Interviewer: What chemical problem does this site on ThiS, a sulfur carrier protein from Actinomycetes, pose for an antibody?

Designer: It mixes greasy side chains with charged groups and exposed backbone. A binder has to cover the former while replacing the hydrogen bonds that the latter would make with water.

Interviewer: Here is the target: MSRMQLVVNAVTADVDDAATIADVVRDLAGIAEPRGVAVALNGAVVPKASWAETRPADGDTIDVLTAVQGG

And here is the starting antibody Fv: VH: QVQLVQSGAEVKKPGASVKVSCKASGYTFTDYGINWVRQAPRQGLEWMGMIFPNSGNTYYAQKFKDRVTMTRDTSTSTVYMELSSLRSEDTAVYYCARGDPVIPFVYVFDYWGQGTLVTVSS VL: DIVMTQTPLSLSVTPGQPASISCRSSESLQFLEDIYALYWYLHKPGQPPQLLIYLASNRASGVPDRFSGSGSGTDFTLKISRVEAEDVGVYYCMQDFDGPSTFGGGTKVEIK

The predicted pose of the binder on its target:
Amino acid sequence: MSRMQLVVNAVTADVDDAATIADVVRDLAGIAEPRGVAVALNGAVVPKASWAETRPADGDTIDVLTAVQGG
Amino acid sequence: QVQLVQSGAEVKKPGASVKVSCKASGYTFTDYGINWVRQAPRQGLEWMGMIFPNSGNTYYAQKFKDRVTMTRDTSTSTVYMELSSLRSEDTAVYYCARGDPVIPFVYVFDYWGQGTLVTVSS
Amino acid sequence: DIVMTQTPLSLSVTPGQPASISCRSSESLQFLEDIYALYWYLHKPGQPPQLLIYLASNRASGVPDRFSGSGSGTDFTLKISRVEAEDVGVYYCMQDFDGPSTFGGGTKVEIK
Repeated sequence: MSRMQLVVNAVTADVDDAATIADVVRDLAGIAEPRGVAVALNGAVVPKASWAETRPADGDTIDVLTAVQGG
Repeated sequence: QVQLVQSGAEVKKPGASVKVSCKASGYTFTDYGINWVRQAPRQGLEWMGMIFPNSGNTYYAQKFKDRVTMTRDTSTSTVYMELSSLRSEDTAVYYCARGDPVIPFVYVFDYWGQGTLVTVSS
Repeated sequence: DIVMTQTPLSLSVTPGQPASISCRSSESLQFLEDIYALYWYLHKPGQPPQLLIYLASNRASGVPDRFSGSGSGTDFTLKISRVEAEDVGVYYCMQDFDGPSTFGGGTKVEIK
């Protein structure tokens, strides 16, 4: 299976080269559709509506940020 | 009932590779990430990386990214960690641990394997 | 990487006496209001590490109530109100807030 390398939240990720932003979010969140999540790809915000269709390239940097309401 | 069973102890020479297995049971294998943590003699715990069995995606600590490979076999509910170009400093007990996302993006290592001693000596 | 500093490095405790272990992080671990990505593990001789406390202050299932965690921001404490022989081992704090998960250097607890 062909793989690509990303930097995700300062950690080296080795993912399927067809992986989308949605796939990375699902891995990290542990659920498919987490709330209160923002994603930046190479410093540019990726809207949630675009996650499933956005495919990062080898060497890209992804920052996944969460804003969860206080308990 | 949740159980992680690791392969047995290994003795290796410098420059070789080692592959440690971790067989999971008692839960849905593809729902949880598996982490690898090691402890060298008289040292603390060190996180090496993790694999998500559903996707096969791996996330490696920078220290290990060029020498570690994590894979899984969903048909046997087994994760593998391979460390190459072994040095004497890699002598350690290697643990697999299940990551439970207690809240999204925040994980706890709730169940651990029994550990695998890997000894690297000439 | 977030550096986790534990003190003391070791404790020698008379059975029945309290023990207190400090963990300080190089960055705030505040994930949410009153939620901190800070964990305590006990590594007993001959056993894999076991979870004691998650999210700074919550006891894991089966952990006796003599164990308690507290703290906020960068400064966290594990307390054992009355140390028992079964509590011997090395205690580690761990963060899972950002970047690679990192552990403190450990605090060895022994019975005197």

How should I read the results?

Designer: Every structure, and every gain, loss or tie, is computed rather than measured. Numbering runs sequentially along each chain, and antibody residues are marked heavy or light. Each round is compared with the parent, the best design so far.

Interviewer: Is the heavy N57I version a better binder than the start?

Designer: No, it's predicted to be far poorer. The asparagine hydrogen-bonds to target R3, D27 and the backbone of D16, and rests against V15. The variant has no reliable placement, plausibly because isoleucine's side chain cannot make those bonds.

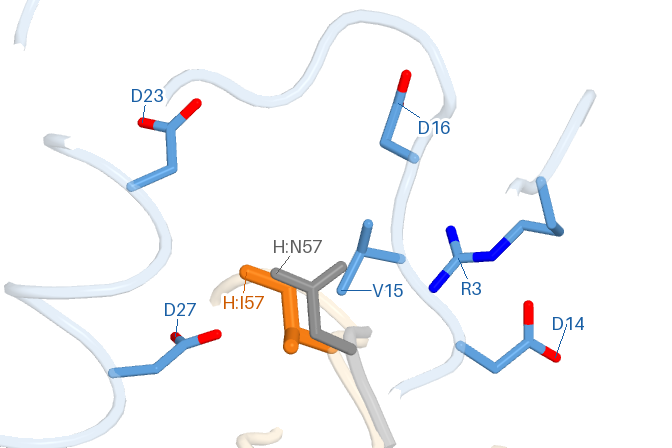
Heavy N57I is overlaid on the parent's pose near target R3, V15, D16 and D27, with the old side chain gray, the new orange and target residues blue. Throughout, dashed lines are the polar contacts of just the one model drawn; the description keeps to bonds found in a majority of the models.

Interviewer: Does heavy Y107G bring stronger binding?

Designer: No, predicted binding weakens sharply. This CDR-H3 tyrosine lies against target L28 and hydrogen-bonds to the backbone of D27, L28 and G30. Glycine removes both ring and hydroxyl, which probably explains why no convincing complex emerges.

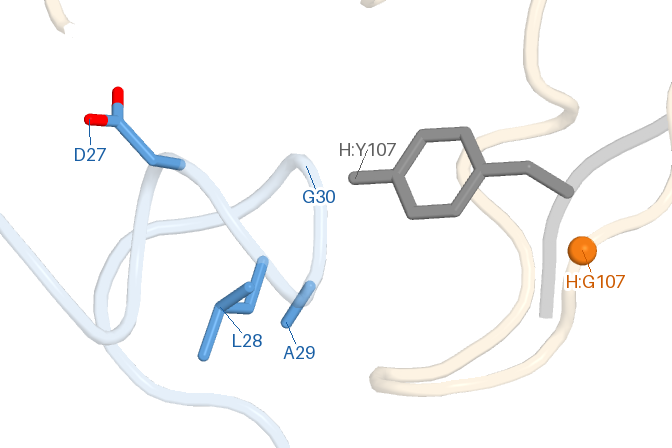
Heavy Y107G is shown with target D27, L28, A29 and G30.

Interviewer: Rate light D98T: helps, hurts, or neutral?

Designer: It helps greatly in the prediction, and this becomes the parent. The CDR-L3 aspartate only grazes target N9, and threonine has no stable contact. Heavy Q62 gains a hydrogen bond to the backbone of target T12, but the contacts hardly explain so large a gain.

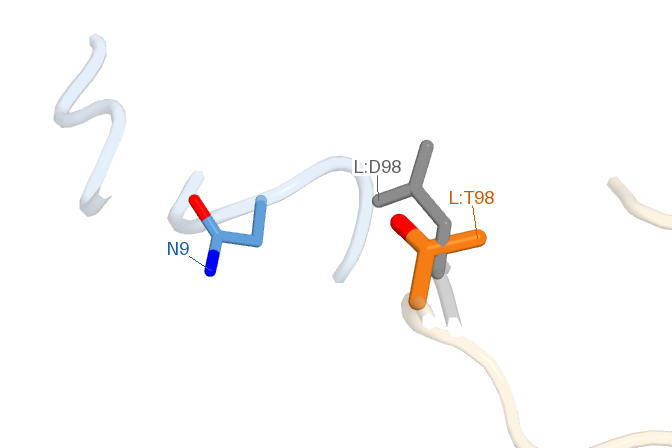
Light D98T is shown with target N9.

Interviewer: Should heavy F105V with light G99E go into affinity maturation?

Designer: No, the pair is expected to undermine binding badly. Heavy F105 nestles among target L28, A29, P34, V37, V64 and T66, while light G99 skims target N9, A10 and V11. The variant cannot be placed reliably. Valine may underfill the hydrophobic patch, glutamate may crowd its neighbours, or both.

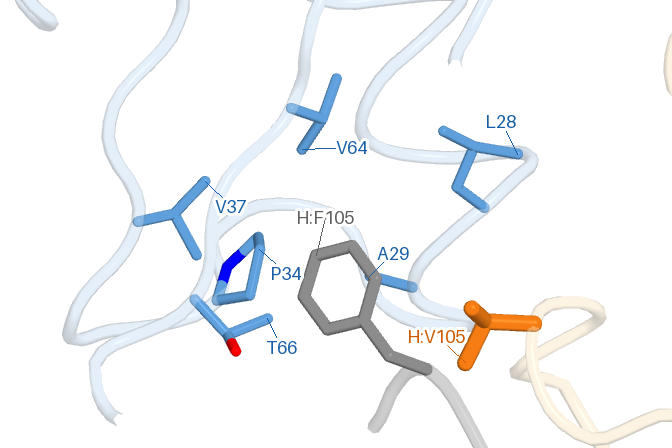
Heavy F105V is overlaid on the parent's pose near target L28, A29, P34, V37, V64 and T66.

Interviewer: Do heavy F52R and Y59N make a better binder?

Designer: No, a much poorer one is predicted, with no trustworthy pose. Both CDR-H2 rings press against target D27; heavy Y59 also hydrogen-bonds to it and covers target V8, V11 and A13. Arginine might seem a natural partner for aspartate, but losing both rings probably outweighs any attraction.

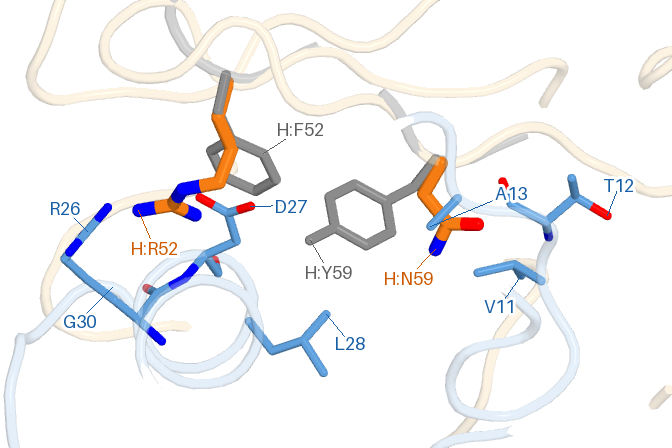
Heavy F52R and Y59N are overlaid on the parent's pose near target V11, A13, D27 and L28.

Interviewer: Does heavy F105W with light G99L strengthen binding?

Designer: No, computed binding falls steeply, and the binding position becomes uncertain. Both swaps add bulk, one at the patch around target V37 and V64, the other beside target N9 to V11. Either could be too large for its space, however suitably greasy.

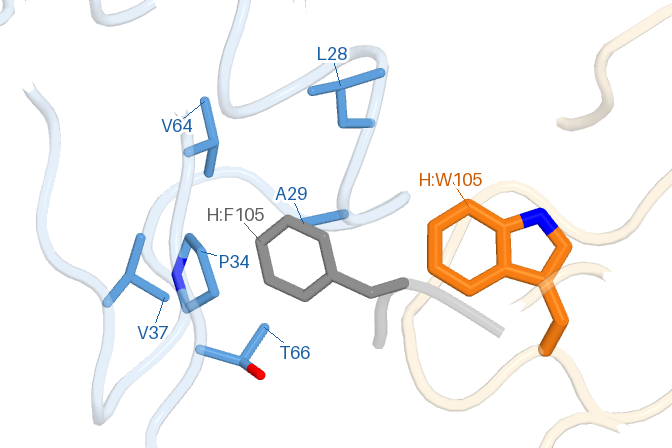
Heavy F105W is overlaid on the parent's pose near target L28, A29, P34, V37, V64 and T66.

Interviewer: How do you rate heavy T58R with light L32S?

Designer: The pair helps predicted binding, and both swaps are carried forward. Arginine keeps the backbone-to-backbone bond with target D14, trading threonine's additional hydrogen bond for packing there, despite the nearby positive charge of target R3. Serine touches target V68 as leucine does, and heavy S55 picks up a hydrogen bond to target D27. Neither swap can take the credit alone.

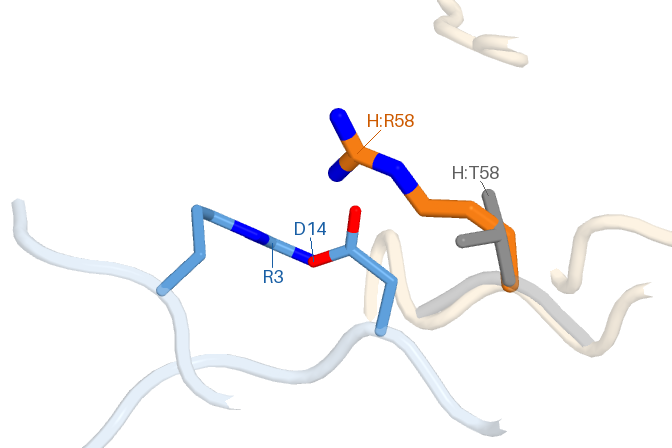
Heavy T58R is shown with target R3 and D14.

Interviewer: Should light F97L and T98D go forward together?

Designer: They're optional; modelled binding is about level, so the parent stays. Leucine reaches target Q69, where phenylalanine has no lasting contact. Aspartate brushes target N9 and Q69, and light G99 gains a backbone bond with N9. Extra contacts need not bring a net benefit.

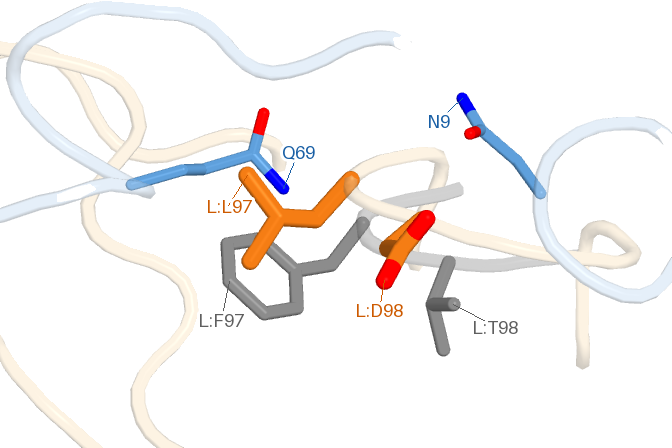
Light F97L and T98D are shown with target N9 and Q69.

Interviewer: Is the version with heavy S55V and light F31T a better binder?

Designer: No, it's predicted to be on par. Valine gives up serine's hydrogen bond to target D27, and threonine only skims target T66 and V68, whereas the ring sits against T66. Heavy N57 and Y107 each lose a bond to target backbone, but heavy R58 gains a salt bridge with target D14, which may compensate.

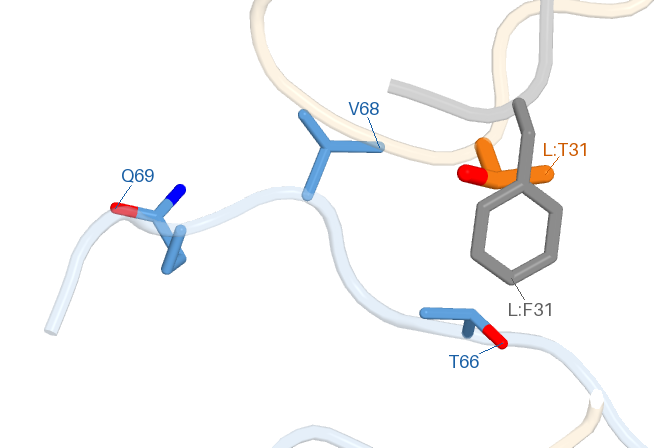
Light F31T is shown with target T66, V68 and Q69.

Interviewer: Does light T98D alone bring stronger binding?

Designer: No, computed binding roughly matches the parent's. Either residue just grazes target N9, and heavy Y59 loses its contact with target V8. This reverses the swap that helps so much in the third round, yet costs little. Its effect may depend on the surrounding sequence; the contacts leave that unresolved.

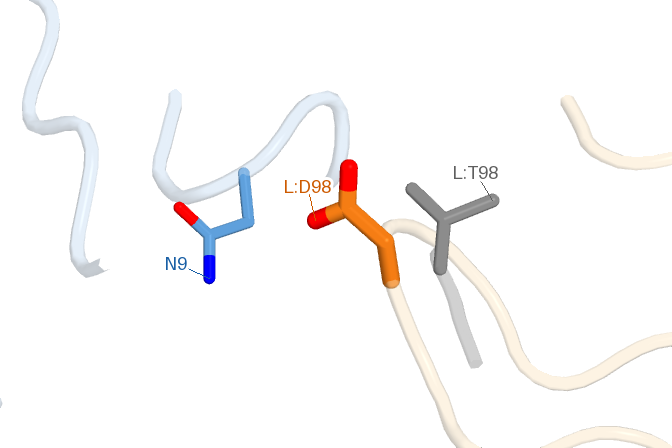
Light T98D is shown with target N9.

Interviewer: Heavy Y59F with heavy F105V: helps, hurts, or neutral?

Designer: It hurts, by the prediction. Phenylalanine still covers target V8, V11 and A13, but lacks the hydroxyl that bonds to D27. Valine makes a backbone bond with target L28 and loses the broad packing of heavy F105. Either loss could contribute.

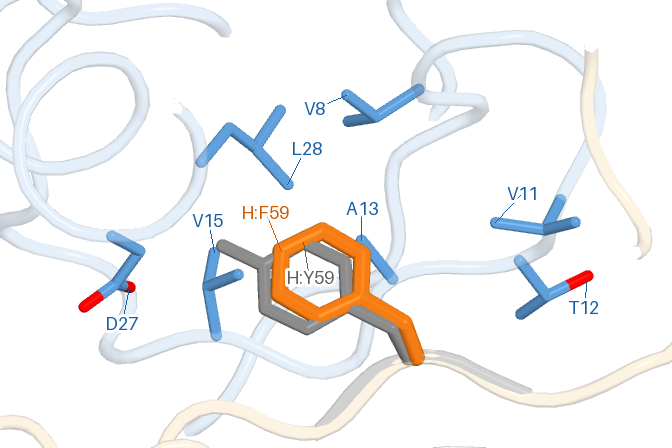
Heavy Y59F is shown with target V8, V11, A13, D27 and L28.

Interviewer: Should light F97L go forward by itself?

Designer: It's optional; predicted binding seems unaffected, and the parent stands. Neither side chain holds a steady contact with the target here. The salt bridge between heavy R58 and target D14 appears again, without evident benefit.

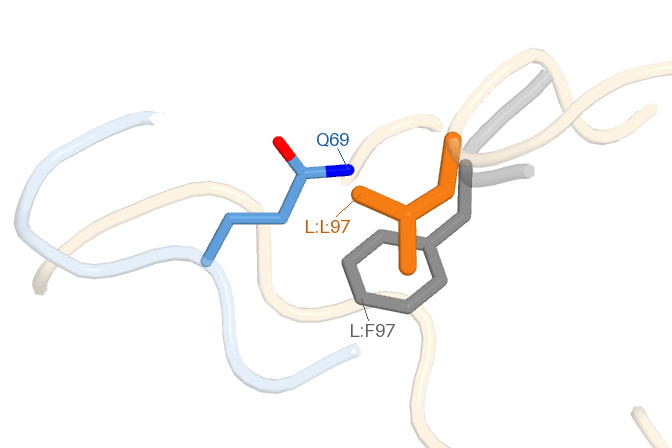
Light F97L is shown with target Q69.

Interviewer: Is the heavy F105Q version a better binder?

Designer: No, it's modelled as far poorer. Glutamine merely brushes target L28 and A29, losing the ring's reach to P34, V37, V64 and T66. Neighbouring heavy P104 and Y107 lose contacts too. As a lone swap, this suggests that the patch needs hydrophobic filling, which may also steady the loop.

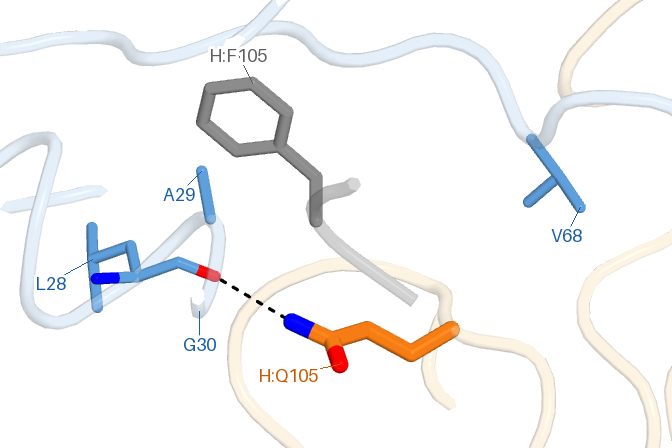
Heavy F105Q is shown near target L28, A29, G30 and V68, with the parent overlaid on the variant's pose.

Interviewer: Does heavy V106L with light F97L strengthen binding?

Designer: Yes, stronger binding is predicted, and this becomes the parent. Neither position touches the target consistently, before or after. Since light F97L alone is neutral, heavy V106L seems responsible, by itself or in partnership. It might support the loops from within, but the contacts give no explanation.

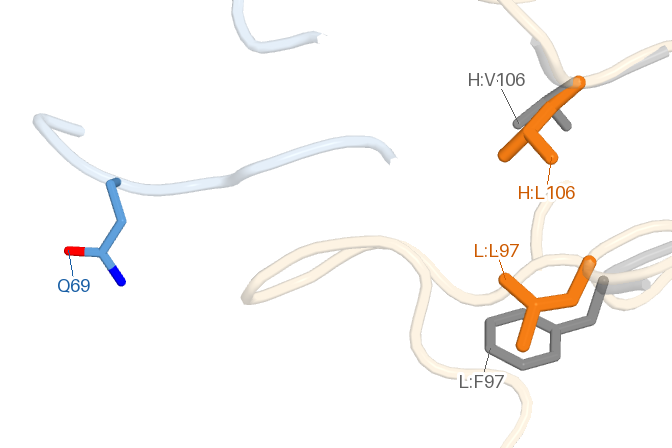
Heavy V106L and light F97L are shown with target Q69.

Interviewer: What is your rating for heavy R58T with heavy Y59H?

Designer: The pair severely hurts predicted binding, leaving no dependable pose. Arginine lies against target R3 and D14, while tyrosine spans target V8, V11, A13 and D27. Earlier parents dock with that threonine, so I suspect the smaller, more polar histidine, though it is not tested alone.

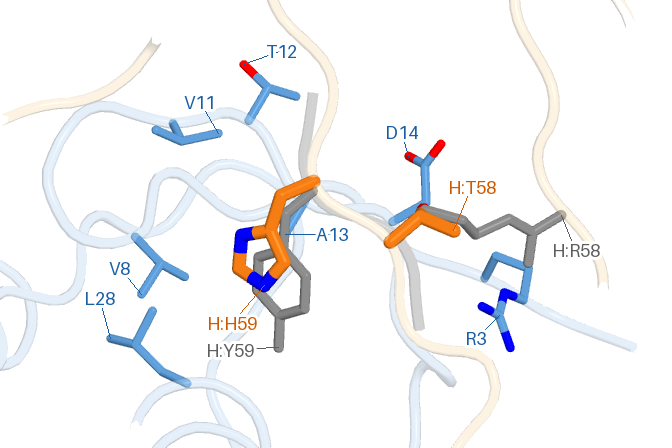
Heavy R58T and Y59H are shown with target R3, V8, V11, A13 and D14.

Interviewer: Should heavy R58I and light G99D go into maturation?

Designer: No, they're expected to weaken binding greatly. Isoleucine keeps the backbone bond with target D14 but loses arginine's packing on R3 and D14. Aspartate now presses on target V11, while heavy W47 loses contact with it and heavy N57 and Q62 lose hydrogen bonds. Crowding beside V11 may disturb the interface, but the swaps cannot be separated.

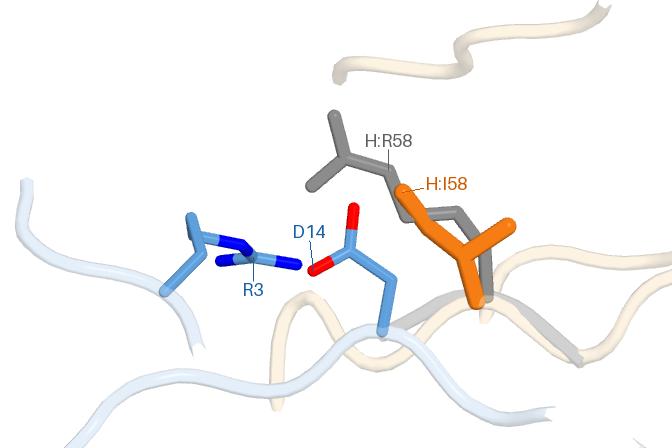
Heavy R58I is shown with target R3 and D14.

Interviewer: Do heavy G56E and R58K give a better binder?

Designer: No, the prediction is a tie, so neither is kept. Glutamate retains glycine's backbone bond to target R3, and lysine preserves the backbone bond and packing with target D14. Heavy S55 loses its bond to target D27. Bonding through the main chain may explain why these side chains are tolerated.

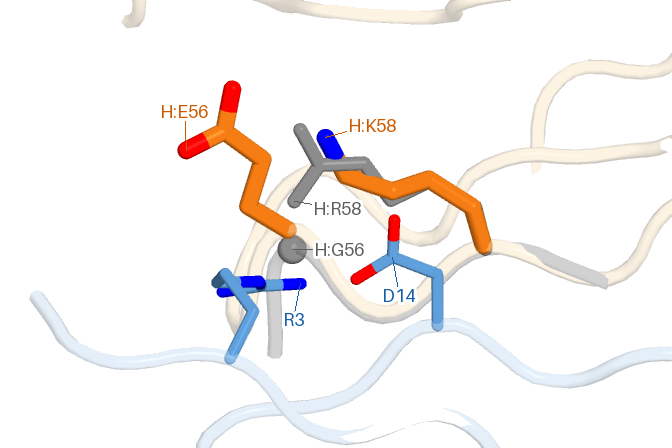
Heavy G56E and R58K are shown with target R3 and D14.

Interviewer: Which design ranks highest overall?

Designer: The one carrying heavy T58R and V106L with light L32S, F97L and D98T. It is predicted to bind far better than the start, with a confidently modelled interface.

Its sequence is: VH: QVQLVQSGAEVKKPGASVKVSCKASGYTFTDYGINWVRQAPRQGLEWMGMIFPNSGNRYYAQKFKDRVTMTRDTSTSTVYMELSSLRSEDTAVYYCARGDPVIPFLYVFDYWGQGTLVTVSS VL: DIVMTQTPLSLSVTPGQPASISCRSSESLQFSEDIYALYWYLHKPGQPPQLLIYLASNRASGVPDRFSGSGSGTDFTLKISRVEAEDVGVYYCMQDLTGPSTFGGGTKVEIK

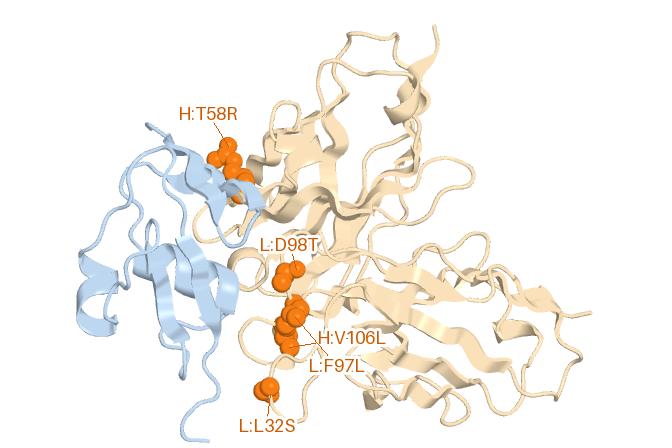
The whole final complex shows the target in pale blue and the binder in pale orange, with side chains that differ from the start as orange spheres.

Interviewer: So what does this target want from a binder?

Designer: The predictions favor an interface carried by the heavy chain. In CDR-H3, they favor heavy F105 filling the hydrophobic patch, and heavy Y107 offering a ring and hydrogen bonds around target L28. In CDR-H2, they favor the small amide of heavy N57 and the hydroxyl-bearing ring of heavy Y59, both bonding to target D27. The backbones of heavy R58 and Y60 pair with the target strand at D14 and T12, and lysine appears an acceptable substitute for that arginine.

The light chain's rim is more forgiving, and positions without steady target contact, such as heavy L106, deserve attention. The predictions argue against making heavy N57 greasy, making heavy F105 polar or stripping away heavy Y107. Resizing heavy F105, replacing heavy Y59 and enlarging light G99 also look unfavorable, although that evidence comes only from paired swaps.